The target was a thioredoxin peroxidase from Sordariomycetes: MASQAVSALAPESRRSSQDPAGGRRGPPPTNPPAVTLTMSALKVGDSFPEDVAFTYVPPAPESDIKVCGIPQKFDASKEFKNKKVILVSVPGAFTPTCQASHLPSYLNNRDALKQKGVDQVVVIAFNDAFVMSAWGKANGVTDDYVIFASDADAKFSKSIGWTLGERTARYAIAVDHGKVVYASQEDNSKSIDQSGAEAVLAKL

The starting binder was a nanobody (VHH): EVQLVESGGGQVETGGSLRLSCQASGSTSSIFMMAWFRQRPGKEREFVATIQSDDGSTTYGSSVKGRFTISRDNAKSTVYLQMNSLKPEDTAVYYCYADTDSGYSWGQGTQVTVSS

The two are predicted to dock like this:
Amino acid sequence: MASQAVSALAPESRRSSQDPAGGRRGPPPTNPPAVTLTMSALKVGDSFPEDVAFTYVPPAPESDIKVCGIPQKFDASKEFKNKKVILVSVPGAFTPTCQASHLPSYLNNRDALKQKGVDQVVVIAFNDAFVMSAWGKANGVTDDYVIFASDADAKFSKSIGWTLGERTARYAIAVDHGKVVYASQEDNSKSIDQSGAEAVLAKL
Amino acid sequence: EVQLVESGGGQVETGGSLRLSCQASGSTSSIFMMAWFRQRPGKEREFVATIQSDDGSTTYGSSVKGRFTISRDNAKSTVYLQMNSLKPEDTAVYYCYADTDSGYSWGQGTQVTVSS
């Protein structure tokens, strides 16, 4: 019996996805890429995902040496169910846009945010919790209204597809008692037009 | 991967100077920021200084501004911390830190002791 020789080329499917936007399963008839995409972007109206946690060093009174800066879990999914919160993501603590524009937009708008009913601002980046804690302190933040947390390995940001390489992207998500009421990622990572406090305030 | 090795720590009298070095090795072209942190006895790790790879801009912690200078030598993949006018409260383990496109790295730390 003669066997058929089949020449196998590297299929274009190595770079294509099988799941189109809109959550369909299986090969899309009109939208081929599905291979590596397992994430779901958040949009207004969604419930905030379950099992989202960050790592943070809780704020402590001025250099209280009894607190050795022990990182703890911040259970975002649980915390966001009973609050109106803005989750702010930056590509890195102490980097130019983050330090000069993005973080100050929230620090300078605390009163306006509180008047819109925002109970807490959670600032995340890919940096570890010690770097995030140090960044908050370097900016004079000592209370728990604005907290600084690590999205370790950019796990949450990867789960929603909002990354800058292996880092967290620049974005803001507002969650009102578990429901997403704002969600936008910057197209230009050096801009805060979509993720700064003023942009979020305009839509709350 | 990036590995960081600090050197230059030691004992110095109040008012003295030391220069710390941090040599990076591995995938050093992916580094976009390097920094120094320190951990004083009984305290949490705190920010000392940063330097950005792209434009060389620097930031400093308020307790060291004006006394410490961060700098780099790109050809050697090395970042320095020049510490002048040292005080006993500068006694700490000093850590080098680097952000890269794929993560971050810490050095092992180098001890600085400022005696009165």
């Amino acid at each position: 019996m003669a066997s058929q020789a089949v020449s196998a080329l590297a299929p274009e499917s190595r770079r294509s996805s099988q799941d189109p936007a809109g959550g369909r399963r299986g090969p899309p008839p009109t939208n081929p890429p599905a291979v590596t995409l397992t994430m779901s972007a958040l949009k207004v109206g969604d419930s905030f995902p379950e099992d989202v946690a960050f790592t943070y060093v809780p704020p402590a009174p001025e250099s209280d040496i009894k607190v050795c800066g022990i990182p703890q879990k911040f259970d975002a999914s649980k915390e966001f169910k009973n609050k109106k919160v803005i989750l702010v993501s930056v590509p890195g603590a102490f980097t130019p846009t983050c330090q000069a524009s993005h973080l100050p937009s929230y620090l300078n708008n605390r009163d306006a945010l509180k008047q819109k009913g925002v109970d807490q601002v959670v600032v995340i980046a890919f940096n570890d919790a010690f770097v995030m804690s140090a960044w908050g302190k370097a900016n004079g933040v000592t209370d728990d209204y604005v907290i600084f947390a690590s999205d370790a390995d950019a796990k949450f940001s990867k789960s929603i597809g909002w990354t800058l390489g292996e880092r967290t992207a620049r974005y803001a998500i507002a969650v009102d008692h578990g429901k997403v009421v704002y969600a936008s990622q910057e197209d230009n990572s050096k801009s805060i037009d979509q993720s700064g406090a003023e942009a979020v305030l305009a839509k709350l | 991967e990036v590995q960081l090795v600090e050197s230059g720590g030691g004992q110095v009298e109040t008012g003295g100077s030391l220069r710390l070095s941090c040599q990076a090795s591995g995938s050093t072209s992916s580094i976009f920021m390097m920094a120094w942190f320190r951990q004083r006895p009984g305290k949490e790790r705190e920010f000392v200084a940063t330097i950005q790879s792209d434009d060389g801009s620097t930031t400093y912690g308020s307790s060291v501004k004006g006394r410490f200078t961060i700098s780099r030598d790109n050809a050697k993949s090395t970042v320095y911390l020049q510490m002048n006018s040292l005080k006993p409260e500068d006694t700490a383990v000093y850590y080098c830190y680097a952000d890269t496109d794929s993560g971050y790295s810490w050095g092992q730390g180098t001890q600085v002791t400022v005696s009165s």

The site combined the target's loop residues Gly92 to Thr95, Phe126 to Asp128, Glu166 and Arg167 with helical residues including Pro96, Val131, Ala134 and Lys137. Numbering is sequential along each chain, without an antibody scheme. All structures and changes in binding described here came from computation, not experiment.

At the start, the nanobody's Phe47 and Thr50 lay against target Phe94, while its Gln52 hydrogen-bonded to that residue's backbone. Framework Phe37 covered target Val131 and Ala134, and Glu44 formed a salt bridge with target Lys137. CDR3 and the adjoining Trp106 met the target's Phe126 to Asp128 stretch. Each mutant was made from, and compared with, the best design so far, called the incumbent.

The first mutant combined p.Asp99Met and p.Tyr104His in CDR3 and was predicted to improve binding. Asp99 had touched target Phe126 and hydrogen-bonded to Asn127. Methionine gave up that bond but kept Phe126 and reached Gly92, while His104 retained tyrosine's contacts with target Phe126, Asn127 and Asp128. Elsewhere, binder Ser102 met target Glu166, and binder Phe32 lost touch with Phe126. A flexible, nonpolar side chain may suit the space beside Phe126 better than a charge, although the two mutations could not be credited separately. Both were carried forward.

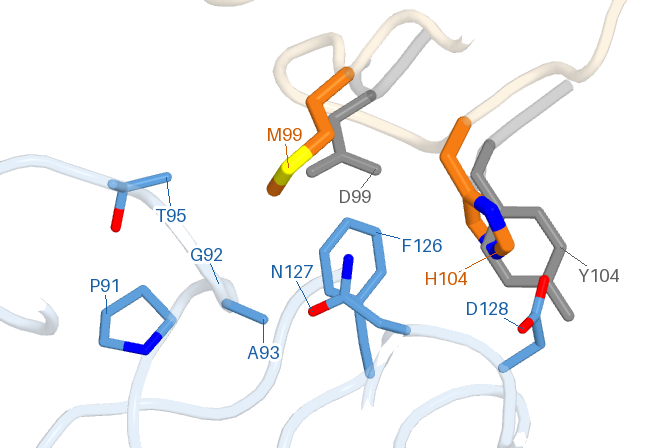
The p.Asp99Met and p.Tyr104His mutations near target Gly92, Phe126, Asn127 and Asp128, with old side chains in gray, new ones in orange and target residues in blue. These views use one predicted model apiece and draw its polar contacts as dashes; only those that persist from model to model count as bonds in the text.

In CDR1, p.Phe32Asp was predicted to be beneficial. The phenylalanine had rested against target Thr95 and Arg167. Aspartate instead formed a salt bridge with Arg167, and the backbone of binder Thr100 gained a hydrogen bond to the same arginine. These polar interactions plausibly offered more than the aromatic ring had. This mutant became the incumbent.

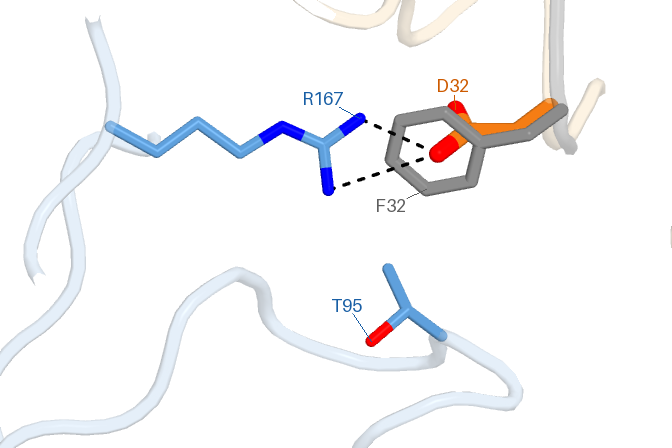
The p.Phe32Asp mutation beside target Thr95 and Arg167.

A mutant carrying p.Thr50Ala in CDR2 and p.Asp101Thr in CDR3 was less likely to bind, by the model. Alanine lost threonine's contact with target Phe94. Asp101 had only grazed target Glu166 and Arg167, and Thr101 grazed Arg167 alone. Binder Trp106 also lost its close fit against target Asp128. Less cover for Phe94, or the loss of a negative charge near Arg167, could have been responsible. Neither mutation was kept.

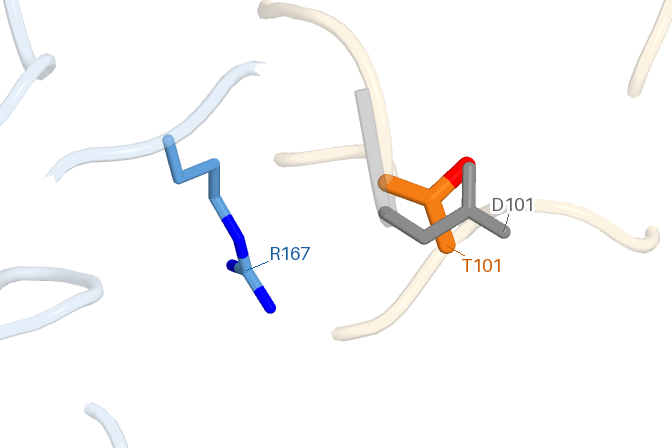
The p.Asp101Thr mutation near target Arg167.

Next came p.Asp32Leu with p.Gly103Asn, a pair predicted to improve binding. Leucine gave up the salt bridge and merely brushed target Arg167, while Asn103, like the glycine before it, had little contact with target Phe126. The backbone hydrogen bond to Arg167 moved from binder Thr100 to Asp101, and Trp106 eased away from target Asp128. These contacts did not explain the gain, but they showed that the salt bridge was dispensable in this combination. Both mutations entered the incumbent.

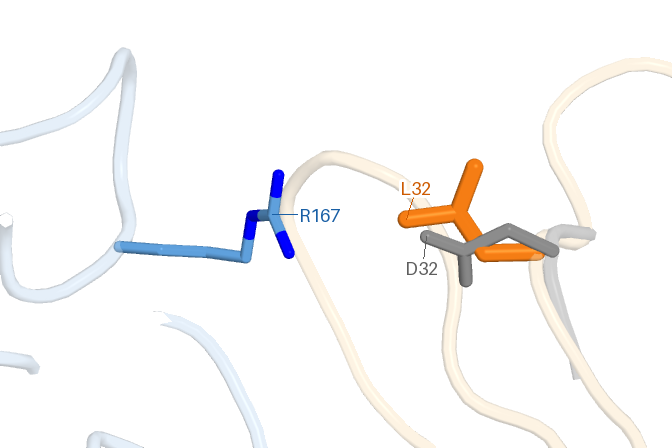
The p.Asp32Leu mutation beside target Arg167.

Together, p.Met33Asn in CDR1 and p.Asp55Thr in CDR2 were predicted to impair binding severely. Met33 had lightly touched target Ala93 and Phe94, and asparagine did likewise, also skimming Thr95. Neither residue at position 55 made a lasting contact with the target. So little changed at the interface that the cause remained unclear, though methionine may have helped support the binder's own loops. The incumbent stood.

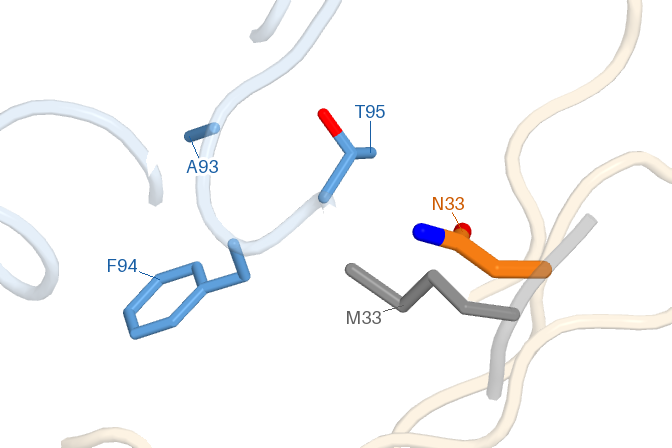
The p.Met33Asn mutation near target Ala93, Phe94 and Thr95.

The combination of p.Leu32Gly and p.Thr50Ile was predicted to be strongly deleterious. Glycine lost leucine's faint contact with target Arg167, whereas isoleucine still lay against target Phe94. However, binder Phe37 lost its own contact with Phe94, and the backbone bond from Asp101 to Arg167 disappeared. The bulkier isoleucine may have crowded the aromatic cluster, or glycine may have loosened CDR1. The mutant was discarded.

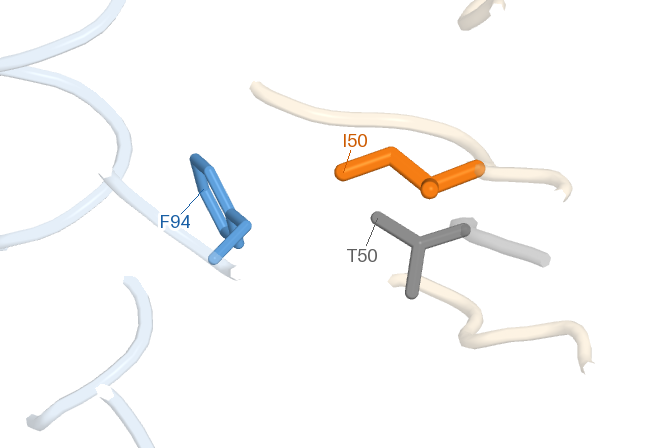
The p.Thr50Ile mutation against target Phe94.

With p.Leu32Tyr accompanying p.Thr50Ile, the nanobody was far less likely to bind, by the model. It could not be placed reliably on the target, so nothing could be said about what replaced the contacts of Leu32 with Arg167 and Thr50 with Phe94. Isoleucine was common to this mutant and the previous one, which cast suspicion on it, but position 32 had changed both times too. Leu32 and Thr50 stayed.

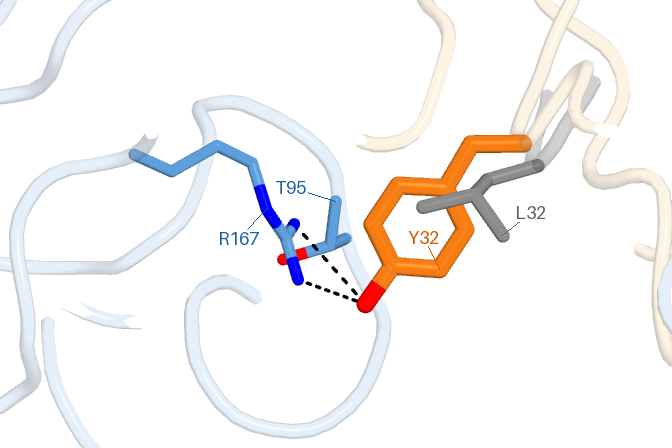
The p.Leu32Tyr mutation near target Thr95 and Arg167.

On its own, p.Tyr97Gly in CDR3 was predicted to impair binding greatly. Tyr97 had hydrogen-bonded to target Asn127 and rested against Val131, serving a polar and a nonpolar neighbor with one side chain. Glycine could do neither job, and the model found no dependable arrangement of the complex. Removing the ring probably left a cavity and may also have made the base of CDR3 more flexible. Tyrosine was retained.

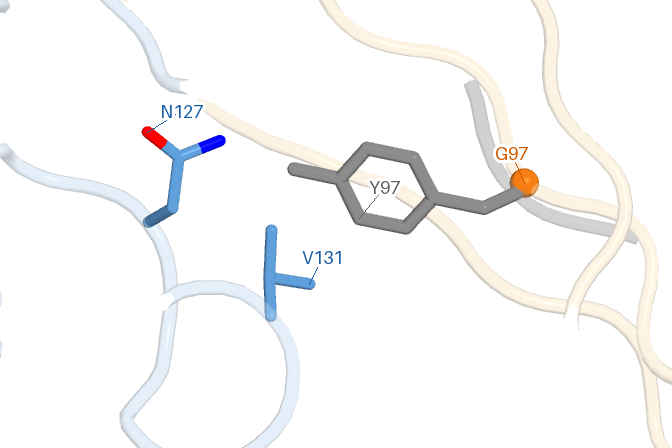
The p.Tyr97Gly mutation near target Asn127 and Val131, with the mutant laid onto the earlier design's pose.

For p.Gln52Leu in CDR2, the predicted effect was strongly deleterious. Leucine preserved glutamine's contact with target Pro96 but could not hydrogen-bond to the backbone of Phe94. Covering a backbone polar group without giving it a partner is generally costly, which suggested that the amide mattered more here than bulk alone. The incumbent kept Gln52.

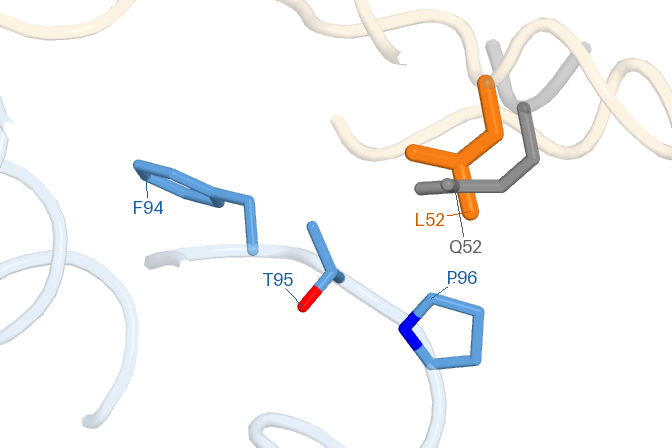
The p.Gln52Leu mutation beside target Phe94, Thr95 and Pro96.

The CDR3 mutation p.Ser102Leu was predicted to impair binding. Both serine and leucine contacted target Glu166. Binder Trp106 regained its fit against target Asp128, but the Asp101 backbone lost its hydrogen bond to target Arg167. A larger, hydrophobic side chain may have been a poor neighbor for glutamate and nudged the loop out of position. Serine remained.

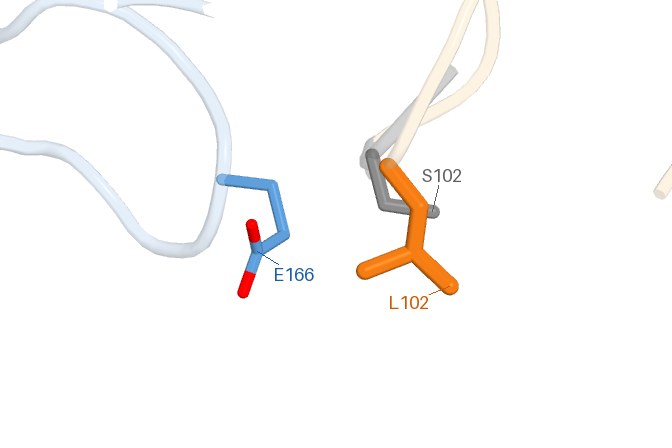
The p.Ser102Leu mutation next to target Glu166.

Pairing p.Gln52Phe with the reversion p.Met99Asp made the nanobody much less likely to bind, by the model. In the incumbent, Gln52 engaged target Phe94 and Pro96, and Met99 nestled among target Gly92, Thr95 and Phe126. The mutant's placement was too uncertain to read contacts from. Phenylalanine, like leucine, has no side-chain group for the bond to the Phe94 backbone, and aspartate would have returned a charge to a largely nonpolar spot. Either could have contributed, and both were dropped.

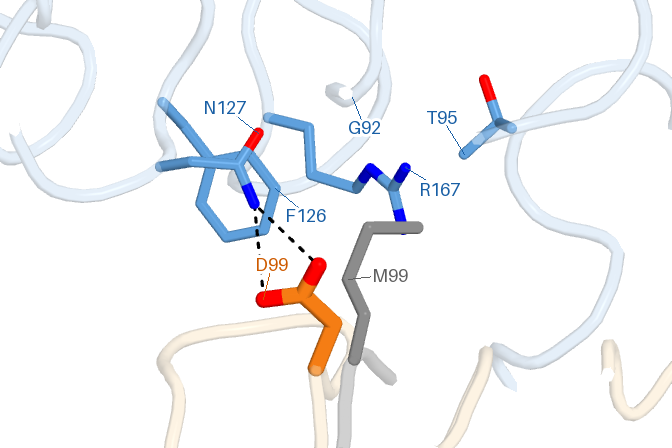
The p.Met99Asp mutation among target Gly92, Thr95, Phe126, Asn127 and Arg167.

In CDR1, p.Met33Pro was predicted to be highly deleterious. Proline made a firm contact with target Thr95, where methionine had only skirted Ala93 and Phe94, so the contacts alone did not account for the loss. Proline restricts the backbone and lacks an amide hydrogen, which may have distorted the loop. Taken with the asparagine mutant, this was consistent with a structural role for Met33, which was kept.

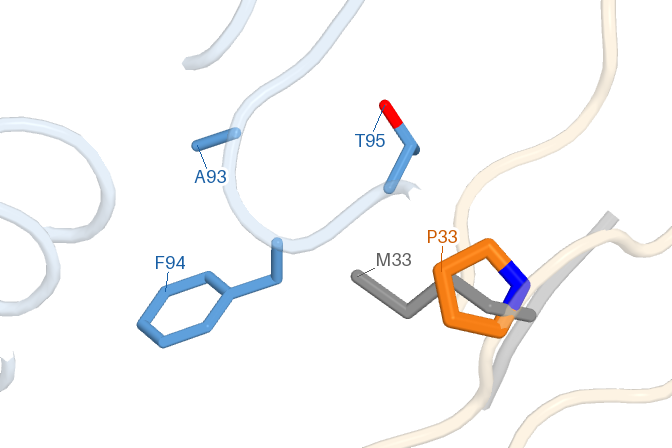
The p.Met33Pro mutation near target Ala93, Phe94 and Thr95.

The mutant with p.Asp101Trp was less likely to bind, by the model. The backbone at this position still hydrogen-bonded to target Arg167, and the large ring gained no steady contact. Both tryptophan and the earlier threonine removed a negative charge near that arginine, so a loose electrostatic attraction may have been lost. The incumbent was unchanged.

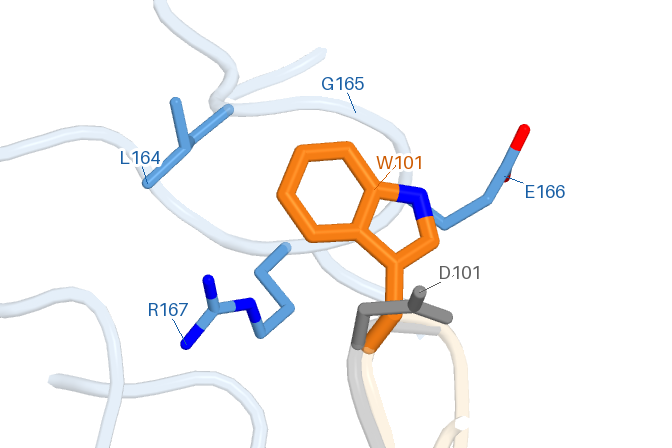
The p.Asp101Trp mutation beside target Leu164, Gly165, Glu166 and Arg167.

At position 104 in CDR3, p.His104Gln was predicted to improve binding. Histidine had leaned against target Phe126 and Asp128. Glutamine hydrogen-bonded to the backbones of both while lying along Asn127 and Asp128. Its flexible side chain ends in an amide that can both donate and accept hydrogen bonds, and it probably reached backbone groups that the tyrosine and histidine rings had only covered. This mutant became the incumbent.

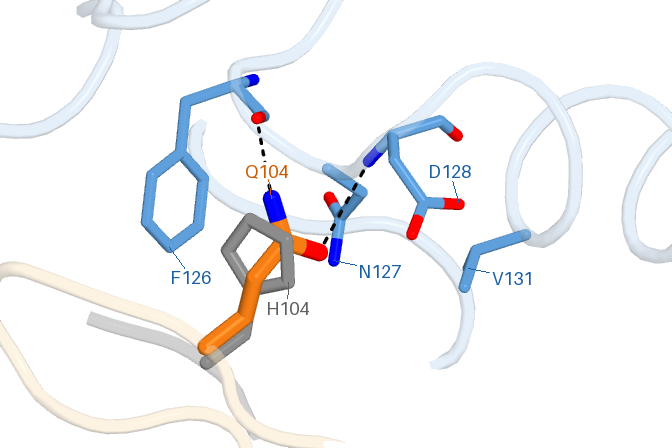
The p.His104Gln mutation near target Phe126, Asn127, Asp128 and Val131.

Combining p.Leu32Gly with p.Asn103Ile was predicted to impair binding sharply. Glycine again lost the light touch on target Arg167, and isoleucine, like asparagine, scarcely met target Phe126. Farther off, binder Glu44 lost contact with target Cys68. Such small changes did not explain so large a drop. Both mutants containing Gly32 had fared poorly, perhaps through a more flexible CDR1, but glycine was never tested alone. Neither mutation was adopted.

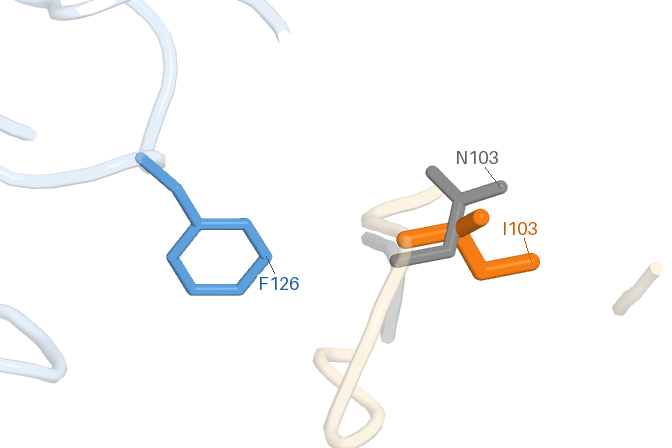
The p.Asn103Ile mutation near target Phe126.

The best design overall was therefore the incumbent that introduced Gln104. It differed from the start by p.Phe32Leu, p.Asp99Met, p.Gly103Asn and p.Tyr104Gln, had a confidently modelled interface, and was predicted to bind far better.

Its sequence was: EVQLVESGGGQVETGGSLRLSCQASGSTSSILMMAWFRQRPGKEREFVATIQSDDGSTTYGSSVKGRFTISRDNAKSTVYLQMNSLKPEDTAVYYCYAMTDSNQSWGQGTQVTVSS

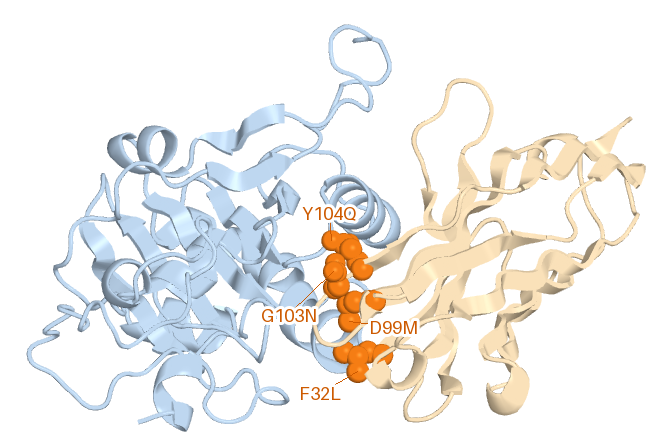
The final complex, with the target in pale blue, the nanobody in pale orange and the side chains that differ from the start as orange spheres.

Against this target, the predictions favored a nonpolar core with precisely placed hydrogen bonds. Binder Phe37, Phe47 and the compact Thr50 surrounded target Phe94, while Tyr97 and Trp106 covered target Val131 and bonded to Asn127 and Asp128, respectively. Glutamine was favored at binder positions 52 and 104, where its amide could reach the target's backbone. The best design also placed nonpolar Met99 against target Phe126 and acidic Glu44 opposite target Lys137, and kept small Ser102 and acidic Asp101 near target Glu166 and Arg167.

The predictions argued against stripping the ring from binder position 97, putting hydrophobic side chains at 52, adding bulk at 101 or 102, and placing proline at 33. More tentatively, since these mutations came only in pairs, they disfavored replacing Thr50 and putting glycine or tyrosine at 32.